Biochemist: The target is an MbtH family protein from Streptomyces.
Target sequence: MSDRDSADIAYAVVVNDEQQYSIWRADAELPPGWSAEGTTGAREVCLARIDEVWTDMRPLSLRRAMAQAGRS
Starting antibody Fv, heavy chain then light chain: VH: QVQLVESGGGSVQPGRSLRLSCEASGFTFSNSNLHWVRQPPGKGLEWVSSINHDGSFIAYADSVKGRFTISRDNARNSLYLQMNSLRLEDTAFYYCAKDSEEFPIIFLDLAYWGQGTLVTVSS VL: QSVLTQPPSASGTPGQRVTISCSGSSSNNGKKFVYWYQQLPGTAPKLLIYRNSERPSGVPDRFSGSRSGTSASLAISGLRSEDEADYYCAAVRLRGGLRMVFGTGTKVTVL

The predicted pose of the binder on its target:
């Protein structure tokens, strides 16, 4: 298959412990530290889901650190 | 010591083809997302194409769709750009670039850049 | 439409503060990271600011990035002659396909 014809590939939305999101091919084993978000399908479906849910792209650990520093 | 070295630029007539190469070292190539970005002389930056670590996700700028093909050879640590049906407006320096993060994250934080190779399209 | 607009030029004297705006469509600037690249004359671009305000190792703290609403800004405090360069903002768009958008670019001149 040509790499240009990615519409034939099913994808999954994946998420890590830092609440960062990515796209992964659905038939591949997940990388360490990532889990399925629950959305699968065509690339446009997965990209639209990521656009919808990933509204603060800062890693979760950074968001927590900034909230703690603002407490005083 | 991330290194990215582009080659294959040159002068060609409109309608002809060129293939650019980017040789990479100093990182785990097969875990990395890679990109082509171009810059016409004296003008701004324009994203061209991106490819994920295994080639299963590829994206192109509208201006090059159907004419350019990005590919990678993880055994050779090489990224390629096949440019067909070249136009005058494709004249630019072409840069190879790498994200700061390893995969699977898709970002535009192009932390490492090559020095570019010039493609000139003229009649 | 998916255009990130920057002023074509900005200038200052050594020691001054220069700011460069980056404005675009509200949905992109309001939701996603903005990145900044520095391009010294005759060289490849260099990542200067990532994820709105973070600096890679080796970038001096006189460079700072910020966001407010639909706009982003790069500030250069304590302007130095070596800061004379072109500066580009950039953002990623996901809706309608993954794509990267660079700003129109700003030439900074040190007087």
């Amino acid at each position: 298959m040509s790499d240009r014809d990615s519409a034939d590939i099913a994808y999954a939305v994946v998420v890590n412990d830092e609440q960062q999101y990515s796209i992964w091919r659905a038939d591949a084993e997940l990388p360490p530290g990532w889990s399925a978000e629950g959305t699968t399908g065509a690339r446009e479906v997965c990209l639209a889901r990521i656009d919808e849910v990933w509204t603060d792209m800062r890693p979760l650990s950074l968001r927590r650190a900034m909230a703690q520093a603002g407490r005083s | 010591q991330v290194q990215l070295v582009e080659s294959g630029g040159g002068s060609v007539q409109p309608g002809r083809s060129l293939r650019l190469s980017c040789e990479a070292s100093g990182f785990t190539f097969s875990n990395s997302n890679l990109h082509w970005v171009r810059q016409p002389p004296g003008k701004g930056l324009e994203w061209v194409s991106s490819i994920n670590h295994d080639g299963s996700f590829i994206a192109y700028a509208d201006s090059v769709k159907g004419r350019f093909t990005i590919s990678r050879d993880n055994a050779r640590n090489s990224l390629y750009l096949q440019m067909n049906s070249l136009r005058l407006e494709d004249t630019a320096f072409y840069y190879c670039a790498k994200d700061s993060e390893e995969f699977p994250i898709i970002f535009l934080d192009l932390a490492y850049w090559g020095q570019g190779t010039l493609v000139t399209v003229s009649s | 439409q998916s255009v990130l607009t920057q002023p074509p030029s900005a200038s200052g004297t050594p020691g001054q503060r220069v700011t460069i705006s980056c404005s675009g469509s509200s949905s992109n600037n309001g939701k996603k990271f903005v990145y900044w690249y520095q391009q010294l004359p005759g060289t490849a671009p260099k990542l200067l600011i990532y994820r709105n305000s973070e600096r890679p190792s080796g970038v001096p703290d006189r460079f700072s990035g910020s966001r407010s609403g639909t706009s982003a800004s790069l500030a250069i405090s304590g302007l130095r002659s070596e800061d004379e360069a072109d500066y580009y903002c950039a953002a990623v768009r996901l809706r309608g396909g993954l794509r990267m958008v660079f700003g129109t670019g700003t030439k900074v001149t040190v007087l």
Structures and binding outcomes here are all computed, not measured, and may be mistaken. H: and L: mark the binder's heavy and light chains, each numbered sequentially. The first variant is H:S56Y/L:L94F, with one substitution in heavy CDR2 and one in light CDR3. Does it lose affinity for the target?

Structural biologist: No, affinity is predicted to be preserved, so the starting design remains the incumbent. H:Ser56 makes a backbone hydrogen bond to target Tyr11 and lies against target Arg25. Tyr56 keeps both and adds contact with the Tyr11 side chain. L:Leu94 sits on target Ile50 and Asp51, and Phe94 reaches on to Trp54 and Met57. The added aromatic surface apparently brings no net benefit.

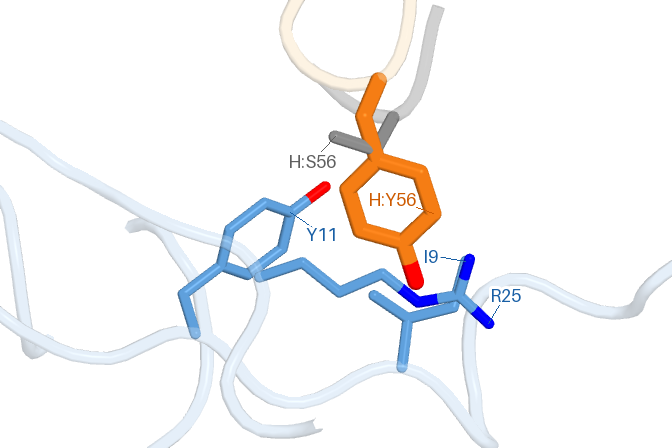
H:S56Y, with the old side chain gray, the new one orange, and target Ile9, Tyr11 and Arg25 blue. These views use one predicted model apiece and draw its polar contacts as dashes; the discussion ignores those that don't recur across predictions.

Biochemist: Next is H:F103Y/H:P104L, two neighbours in heavy CDR3. Which better describes this variant: a stronger binder than the incumbent, or a weaker one?

Structural biologist: A stronger binder, by prediction, so both substitutions are carried forward. H:Phe103 has no steady target contact, while H:Pro104 covers target Ser22, Trp24, Pro31 and Trp34 and makes a backbone hydrogen bond to Ser22. In the variant Tyr103 takes over that hydrogen bond and covers Trp24, Pro31 and Trp34, leaving Leu104 on Gln20 and Trp34. H:Ile106 also gains Ile50 and Trp54. An aromatic ring probably suits the Trp-rich patch, but the two effects can't be separated.

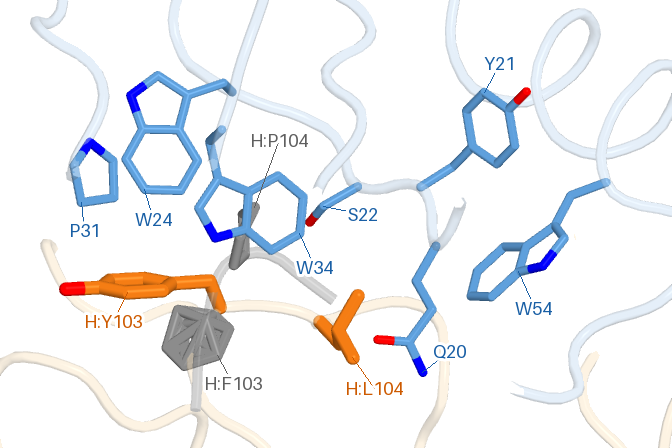
H:F103Y/H:P104L, the old binder laid onto the new pose, with target Gln20, Tyr21, Ser22, Trp24, Pro31, Trp34 and Trp54.

Biochemist: H:I58L/L:L98I exchanges one aliphatic side chain for another in heavy CDR2 and again in light CDR3. In terms of binding, is it an improvement or a regression over the incumbent?

Structural biologist: A regression, and a large one in the predictions, so neither substitution is kept. H:Ile58 offers a backbone hydrogen bond to target Arg43, and L:Leu98 only grazes target Leu47. With the variant, the model finds no placement it trusts, so there are no new contacts to compare. Such conservative changes give no obvious chemical reason for so steep a fall.

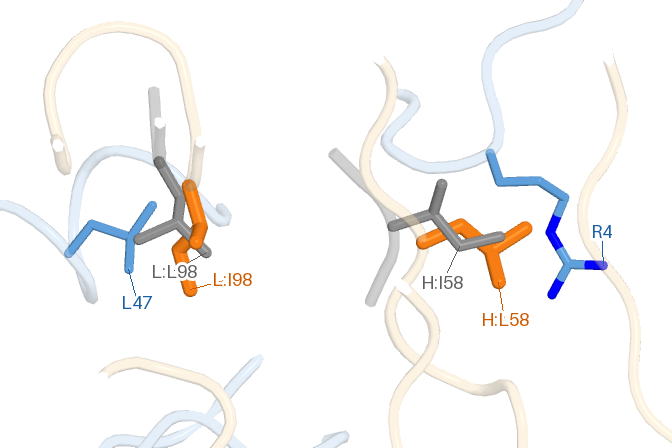
H:I58L/L:L98I, with target Arg4 and Leu47.

Biochemist: H:G55N/H:Y103L puts an amide side chain in heavy CDR2 and replaces the tyrosine in heavy CDR3 with leucine. Is this variant expected to keep, gain or lose binding to the target?

Structural biologist: It is likely to lose binding, and the incumbent stands. Position 55 has no steady contact before or after. Leu103 keeps target Trp24 but gives up the Ser22 hydrogen bond, Pro31 and Trp34, and H:Leu104 loses Gln20. A new salt bridge from H:Asp54 to target Arg25 evidently doesn't compensate. Leucine's smaller, non-aromatic side chain may simply cover less here, although Asn55 could contribute.

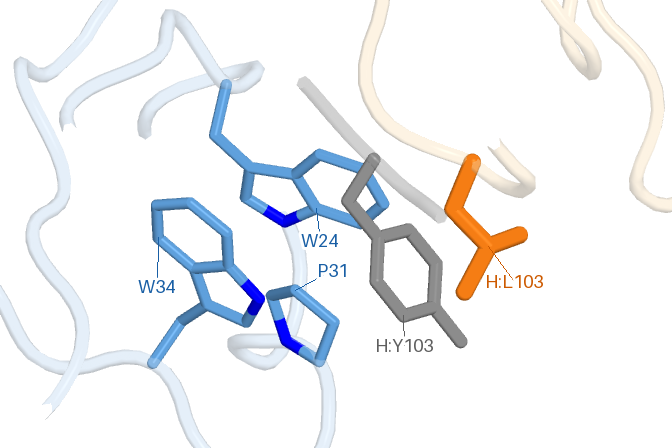
H:Y103L, with target Trp24, Pro31 and Trp34.

Biochemist: H:F57Y/L:F33L adds a hydroxyl to an aromatic ring in heavy CDR2 and removes a ring from light CDR1. Does the variant lose affinity for the target?

Structural biologist: Yes, a large loss is predicted, and both substitutions are dropped. H:Phe57 rests on target Ile23, Arg43 and Leu47, and Tyr57 still touches all three. L:Phe33 covers target Met57 and Arg58, but Leu33 holds only Met57. Elsewhere, H:Ile106 leaves Ile50 and L:Arg95 leaves Ala48. A polar hydroxyl in a greasy site and a missing ring are both plausible causes, and nothing here separates them.

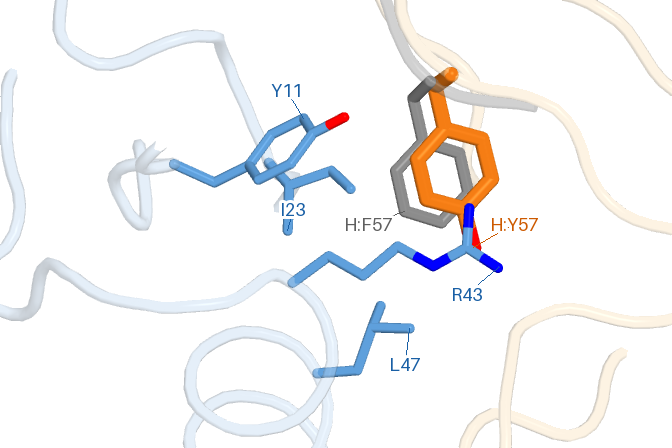
H:F57Y, with target Tyr11, Ile23, Arg43 and Leu47.

Biochemist: L:L94I/L:R95K makes two conservative changes in light CDR3. Which better describes it: a stronger binder than the incumbent, or a weaker one?

Structural biologist: Neither; it is predicted to bind equivalently, and the incumbent is unchanged. L:Leu94 contacts target Ile50 and Asp51, whereas Ile94 contacts Leu47 and Asp51. L:Arg95 touches Ala48 and forms a salt bridge with Asp51, while Lys95 has only marginal contact with Asp51. L:Lys31 also lets go of Thr55. Keeping a greasy residue beside a positive one may be enough here, even without the steady salt bridge at 95.

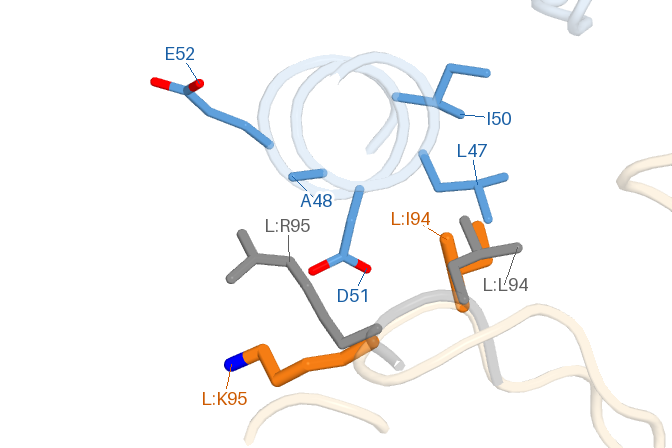
L:L94I/L:R95K, with target Leu47, Ala48, Ile50, Asp51 and Glu52.

Biochemist: H:I58Y/H:I106T brings a large aromatic into heavy CDR2 and a small polar residue into heavy CDR3. Is it an improvement or a regression over the incumbent?

Structural biologist: An improvement, according to the predictions, and both substitutions join the incumbent. Tyr58 keeps the backbone hydrogen bond to target Arg43. H:Ile106 lies on Ile50 and Trp54; Thr106 gives those up, and its side chain hydrogen-bonds to the backbone of target Tyr21. H:Leu104 loses Trp34. The new polar bond may outweigh the lost greasy contact, but the paired change leaves the credit shared.

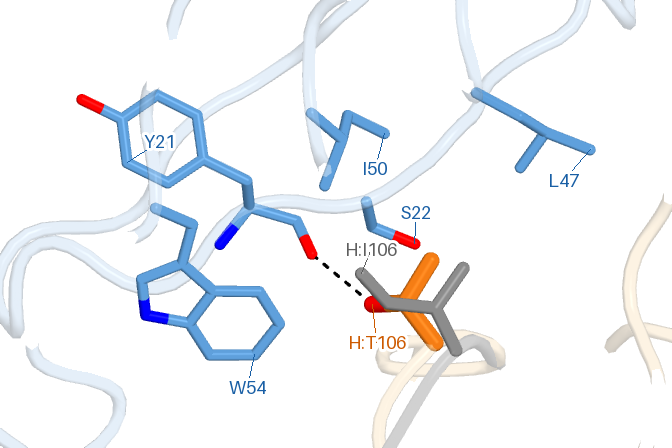
H:I106T, with target Tyr21, Ser22, Leu47, Ile50 and Trp54.

Biochemist: H:S100N/L:L94M enlarges a polar residue in heavy CDR3 and puts a flexible methionine in light CDR3. Is the variant expected to keep, gain or lose binding?

Structural biologist: It is likely to lose binding, by a wide margin, so the incumbent stays. Position 100 has no steady contact with either residue. L:Met94 trades target Asp51 for Leu47 while keeping Ile50, and L:Arg95 loses Ala48. Against that, H:Gly55 gains a backbone hydrogen bond to target Arg4, and H:Leu104 gains Trp34. These modest shifts don't account for so large a drop.

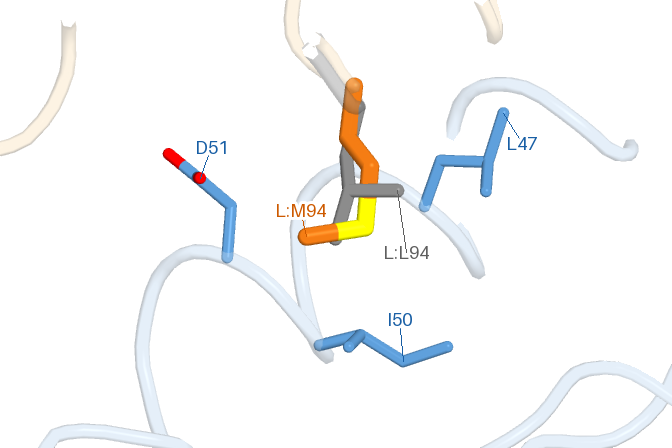
L:L94M, with target Leu47, Ile50 and Asp51.

Biochemist: H:L104I/L:E54M reshapes an aliphatic side chain in heavy CDR3 and swaps a charge for methionine in light CDR2. Does it lose affinity for the target?

Structural biologist: Yes, affinity is predicted to fall, and neither substitution is retained. H:Leu104 sits on target Gln20 and Trp54, and Ile104 adds Trp34. H:Ile105 gains a backbone hydrogen bond to Ser22. L:Glu54 barely meets target Leu62, while Met54 covers it. The only listed loss is L:Phe33 from Arg58. Judged by contacts alone, the variant should hold up, so the result is unexplained.

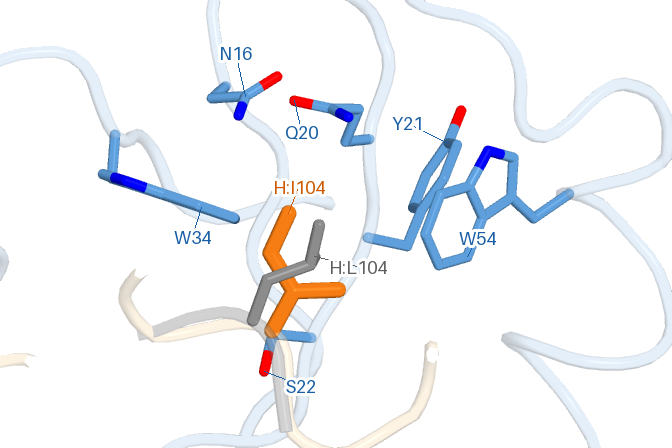
H:L104I, with target Asn16, Gln20, Tyr21, Ser22, Trp34 and Trp54.

Biochemist: L:L94W/L:R95Y places two bulky aromatics side by side in light CDR3. Is it a stronger binder than the incumbent, or a weaker one?

Structural biologist: A weaker one, by a large predicted margin, so the incumbent holds. L:Leu94 touches target Ile50 and Asp51, and L:Arg95 touches Ala48 and pairs its charge with Asp51. The variant yields no pose firm enough to read. Extra bulk and the loss of a positive charge facing Asp51 could both contribute.

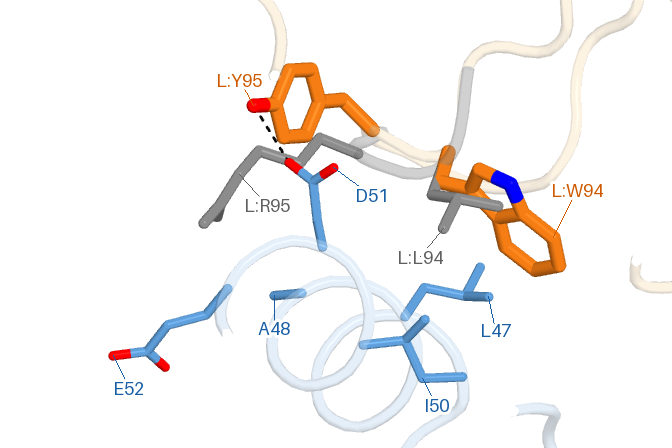
L:L94W/L:R95Y, with target Leu47, Ala48, Ile50, Asp51 and Glu52.

Biochemist: L:R51Y/L:L94R exchanges arginine for an aromatic in light CDR2 and puts an arginine in light CDR3. Improvement or regression?

Structural biologist: A regression, predicted to be large, and both are set aside. L:Arg51 touches only target Pro59. Tyr51 adds Met57, Arg58 and Leu62, plus a side-chain hydrogen bond to the Met57 backbone. L:Arg94 gains a salt bridge with Asp51 but loses Ile50. Meanwhile the whole binder shifts: H:Phe57 leaves Tyr11 and Arg43, and the backbone hydrogen bond to Arg43 passes from H:Tyr58 to H:Ser56. The local gains may come at the heavy chain's expense.

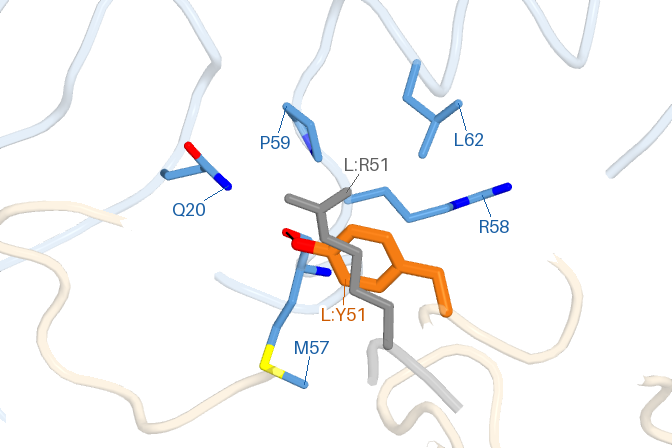
L:R51Y, with target Gln20, Met57, Arg58, Pro59 and Leu62.

Biochemist: H:F57D/H:Y58I puts a negative charge in heavy CDR2 and returns its neighbour to isoleucine. Will this variant keep, gain or lose binding?

Structural biologist: It is likely to lose binding, and heavily, so the incumbent is untouched. H:Phe57 spans target Tyr11, Ile23, Arg43 and Leu47, while H:Tyr58 supplies the backbone hydrogen bond to Arg43. No reliable arrangement emerges for the variant. Since an earlier incumbent carried Ile58, the likelier culprit is Asp57, a charged side chain facing Ile23 and Leu47.

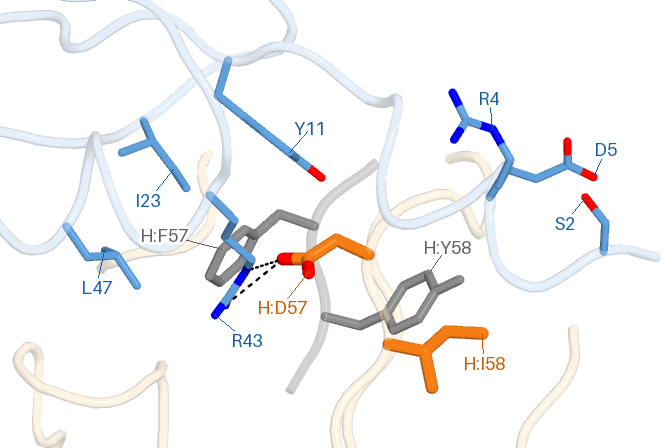
H:F57D/H:Y58I, with target Ser2, Arg4, Asp5, Tyr11, Ile23, Arg43 and Leu47.

Biochemist: H:F57G/H:I105Y strips the side chain from heavy CDR2 position 57 and adds an aromatic in heavy CDR3. Does it lose affinity?

Structural biologist: Yes, a large loss is predicted, and the incumbent remains. Glycine has no side chain to replace phenylalanine's four contacts. H:Ile105 only brushes target Ser22 and Ile23, and what Tyr105 does is unclear because the modelled pose is not dependable. Losing the ring at 57 is the simpler explanation, though not an isolated one.

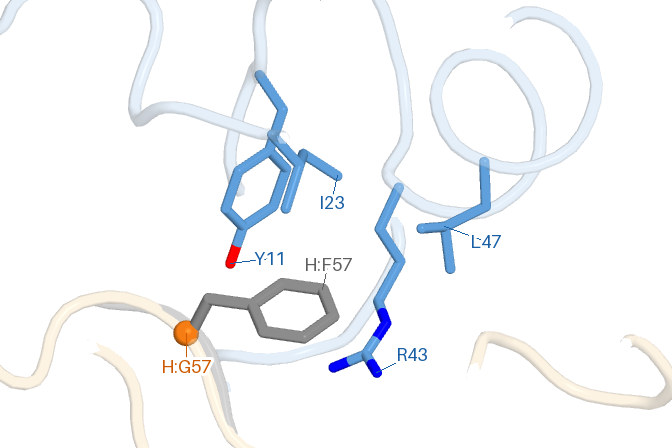
H:F57G, laid onto the earlier design's pose, with target Tyr11, Ile23, Arg43 and Leu47.

Biochemist: H:S56R/L:R95G adds a positive charge in heavy CDR2 and removes one from light CDR3. Stronger than the incumbent, or weaker?

Structural biologist: Weaker, and by a large margin in the predictions; neither change is adopted. H:Ser56 lies beside target Arg25, so Arg56 would bring like charges together. L:Gly95 cannot form the salt bridge with Asp51 or cover Ala48. Either could hurt, and without a trustworthy pose the two can't be told apart.

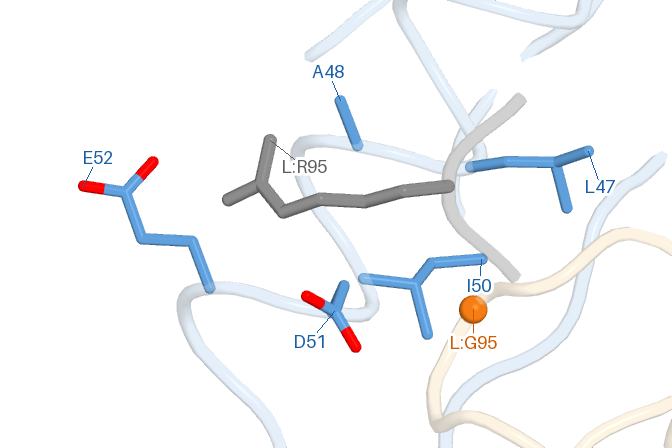
L:R95G, laid onto the earlier design's pose, with target Leu47, Ala48, Ile50, Asp51 and Glu52.

Biochemist: H:Y58I/H:L104I places isoleucine at both positions, one in heavy CDR2 and one in heavy CDR3. Improvement or regression?

Structural biologist: Neither; it is predicted to perform on par, and the incumbent keeps its Tyr58 and Leu104. Ile58 preserves the backbone hydrogen bond to target Arg43. Ile104 retains Gln20 and Trp54 and adds Trp34, while H:Ile105 gains a backbone hydrogen bond to Ser22. Position 58 seems to matter mainly through its backbone, which would explain why the side chain can change.

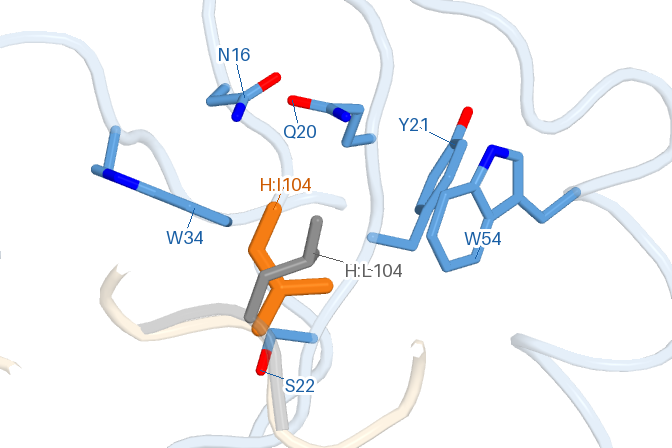
H:L104I, with target Asn16, Gln20, Tyr21, Ser22, Trp34 and Trp54.

Biochemist: H:Y103A/H:L104I cuts the heavy CDR3 tyrosine back to a methyl group, again with Ile104. Is it expected to keep, gain or lose binding?

Structural biologist: It is likely to lose binding, by a large margin, so the incumbent stands. H:Tyr103 covers target Trp24, Pro31 and Trp34 and makes the backbone hydrogen bond to Ser22. Alanine is too small to cover that patch, and the model no longer commits to a pose. Ile104 has just been tolerated alongside Ile58, so suspicion falls on Ala103.

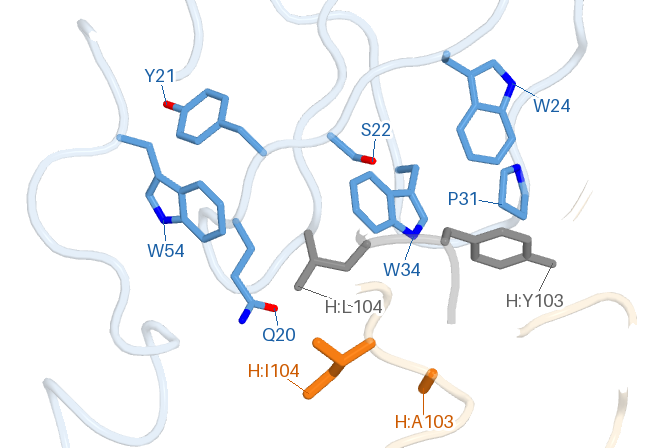
H:L104I/H:Y103A, laid onto the earlier design's pose, with target Gln20, Tyr21, Ser22, Trp24, Pro31, Trp34 and Trp54.

Biochemist: H:F57G/L:K31P repeats the glycine in heavy CDR2 and introduces a proline in light CDR1. Does this variant lose affinity?

Structural biologist: Yes, a large loss is predicted, and neither substitution is accepted. L:Lys31 makes only slight contact with target Trp54, Thr55 and Met57, whereas H:Phe57 has its four-residue footprint to lose. Again no credible pose results. Gly57 has now failed in the predictions with two different partners, which points towards the missing ring, though Pro31 may add to the harm.

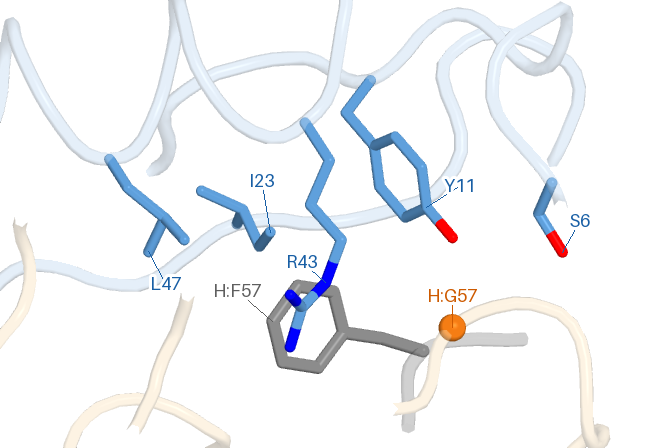
H:F57G, with target Ser6, Tyr11, Ile23, Arg43 and Leu47.

Biochemist: That was the last variant. Which design stands at the end?

Structural biologist: The incumbent with H:I58Y, H:F103Y, H:P104L and H:I106T. It is predicted to bind far better than the starting design, with moderate confidence in its interface.
Final design, heavy chain then light chain: VH: QVQLVESGGGSVQPGRSLRLSCEASGFTFSNSNLHWVRQPPGKGLEWVSSINHDGSFYAYADSVKGRFTISRDNARNSLYLQMNSLRLEDTAFYYCAKDSEEYLITFLDLAYWGQGTLVTVSS VL: QSVLTQPPSASGTPGQRVTISCSGSSSNNGKKFVYWYQQLPGTAPKLLIYRNSERPSGVPDRFSGSRSGTSASLAISGLRSEDEADYYCAAVRLRGGLRMVFGTGTKVTVL

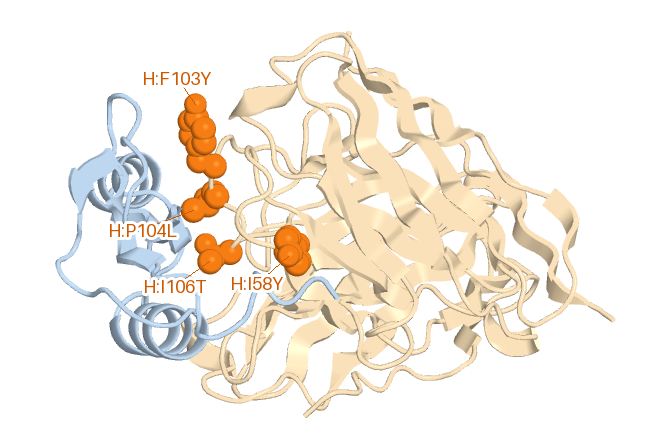
The whole final complex, with the target pale blue, the binder pale orange, and side chains that differ from the start as orange spheres.

Biochemist: What does this target want from a binder?

Structural biologist: The predictions favor a large aromatic at two heavy-chain positions. H:57 should stay phenylalanine, over target Tyr11, Ile23, Arg43 and Leu47; every variant that changes it falls far behind, though always with a partner substitution. H:103 favors tyrosine against Trp24, Pro31 and Trp34, and both leucine and alanine appear in weaker variants.

Around them, H:104 suits an aliphatic residue; isoleucine matches leucine in one pairing and trails in another. H:58 accepts isoleucine or tyrosine while its backbone bonds to Arg43, but leucine appears in a failed pair. Threonine at H:106 is worth keeping for its bond to the Tyr21 backbone, with its credit still shared. At H:56, serine or tyrosine is tolerated, and arginine beside Arg25 is a risk.

On the light chain, L:94 favors leucine, isoleucine or phenylalanine; methionine, tryptophan and arginine all occur in much weaker variants. L:95 prefers a positive charge near Asp51, where arginine and lysine perform alike. L:Lys32 also pairs with Asp51, but it is never varied. Above all, avoid charge or empty space at H:57, and don't count contacts as proof: several variants gain them and are still predicted to bind worse.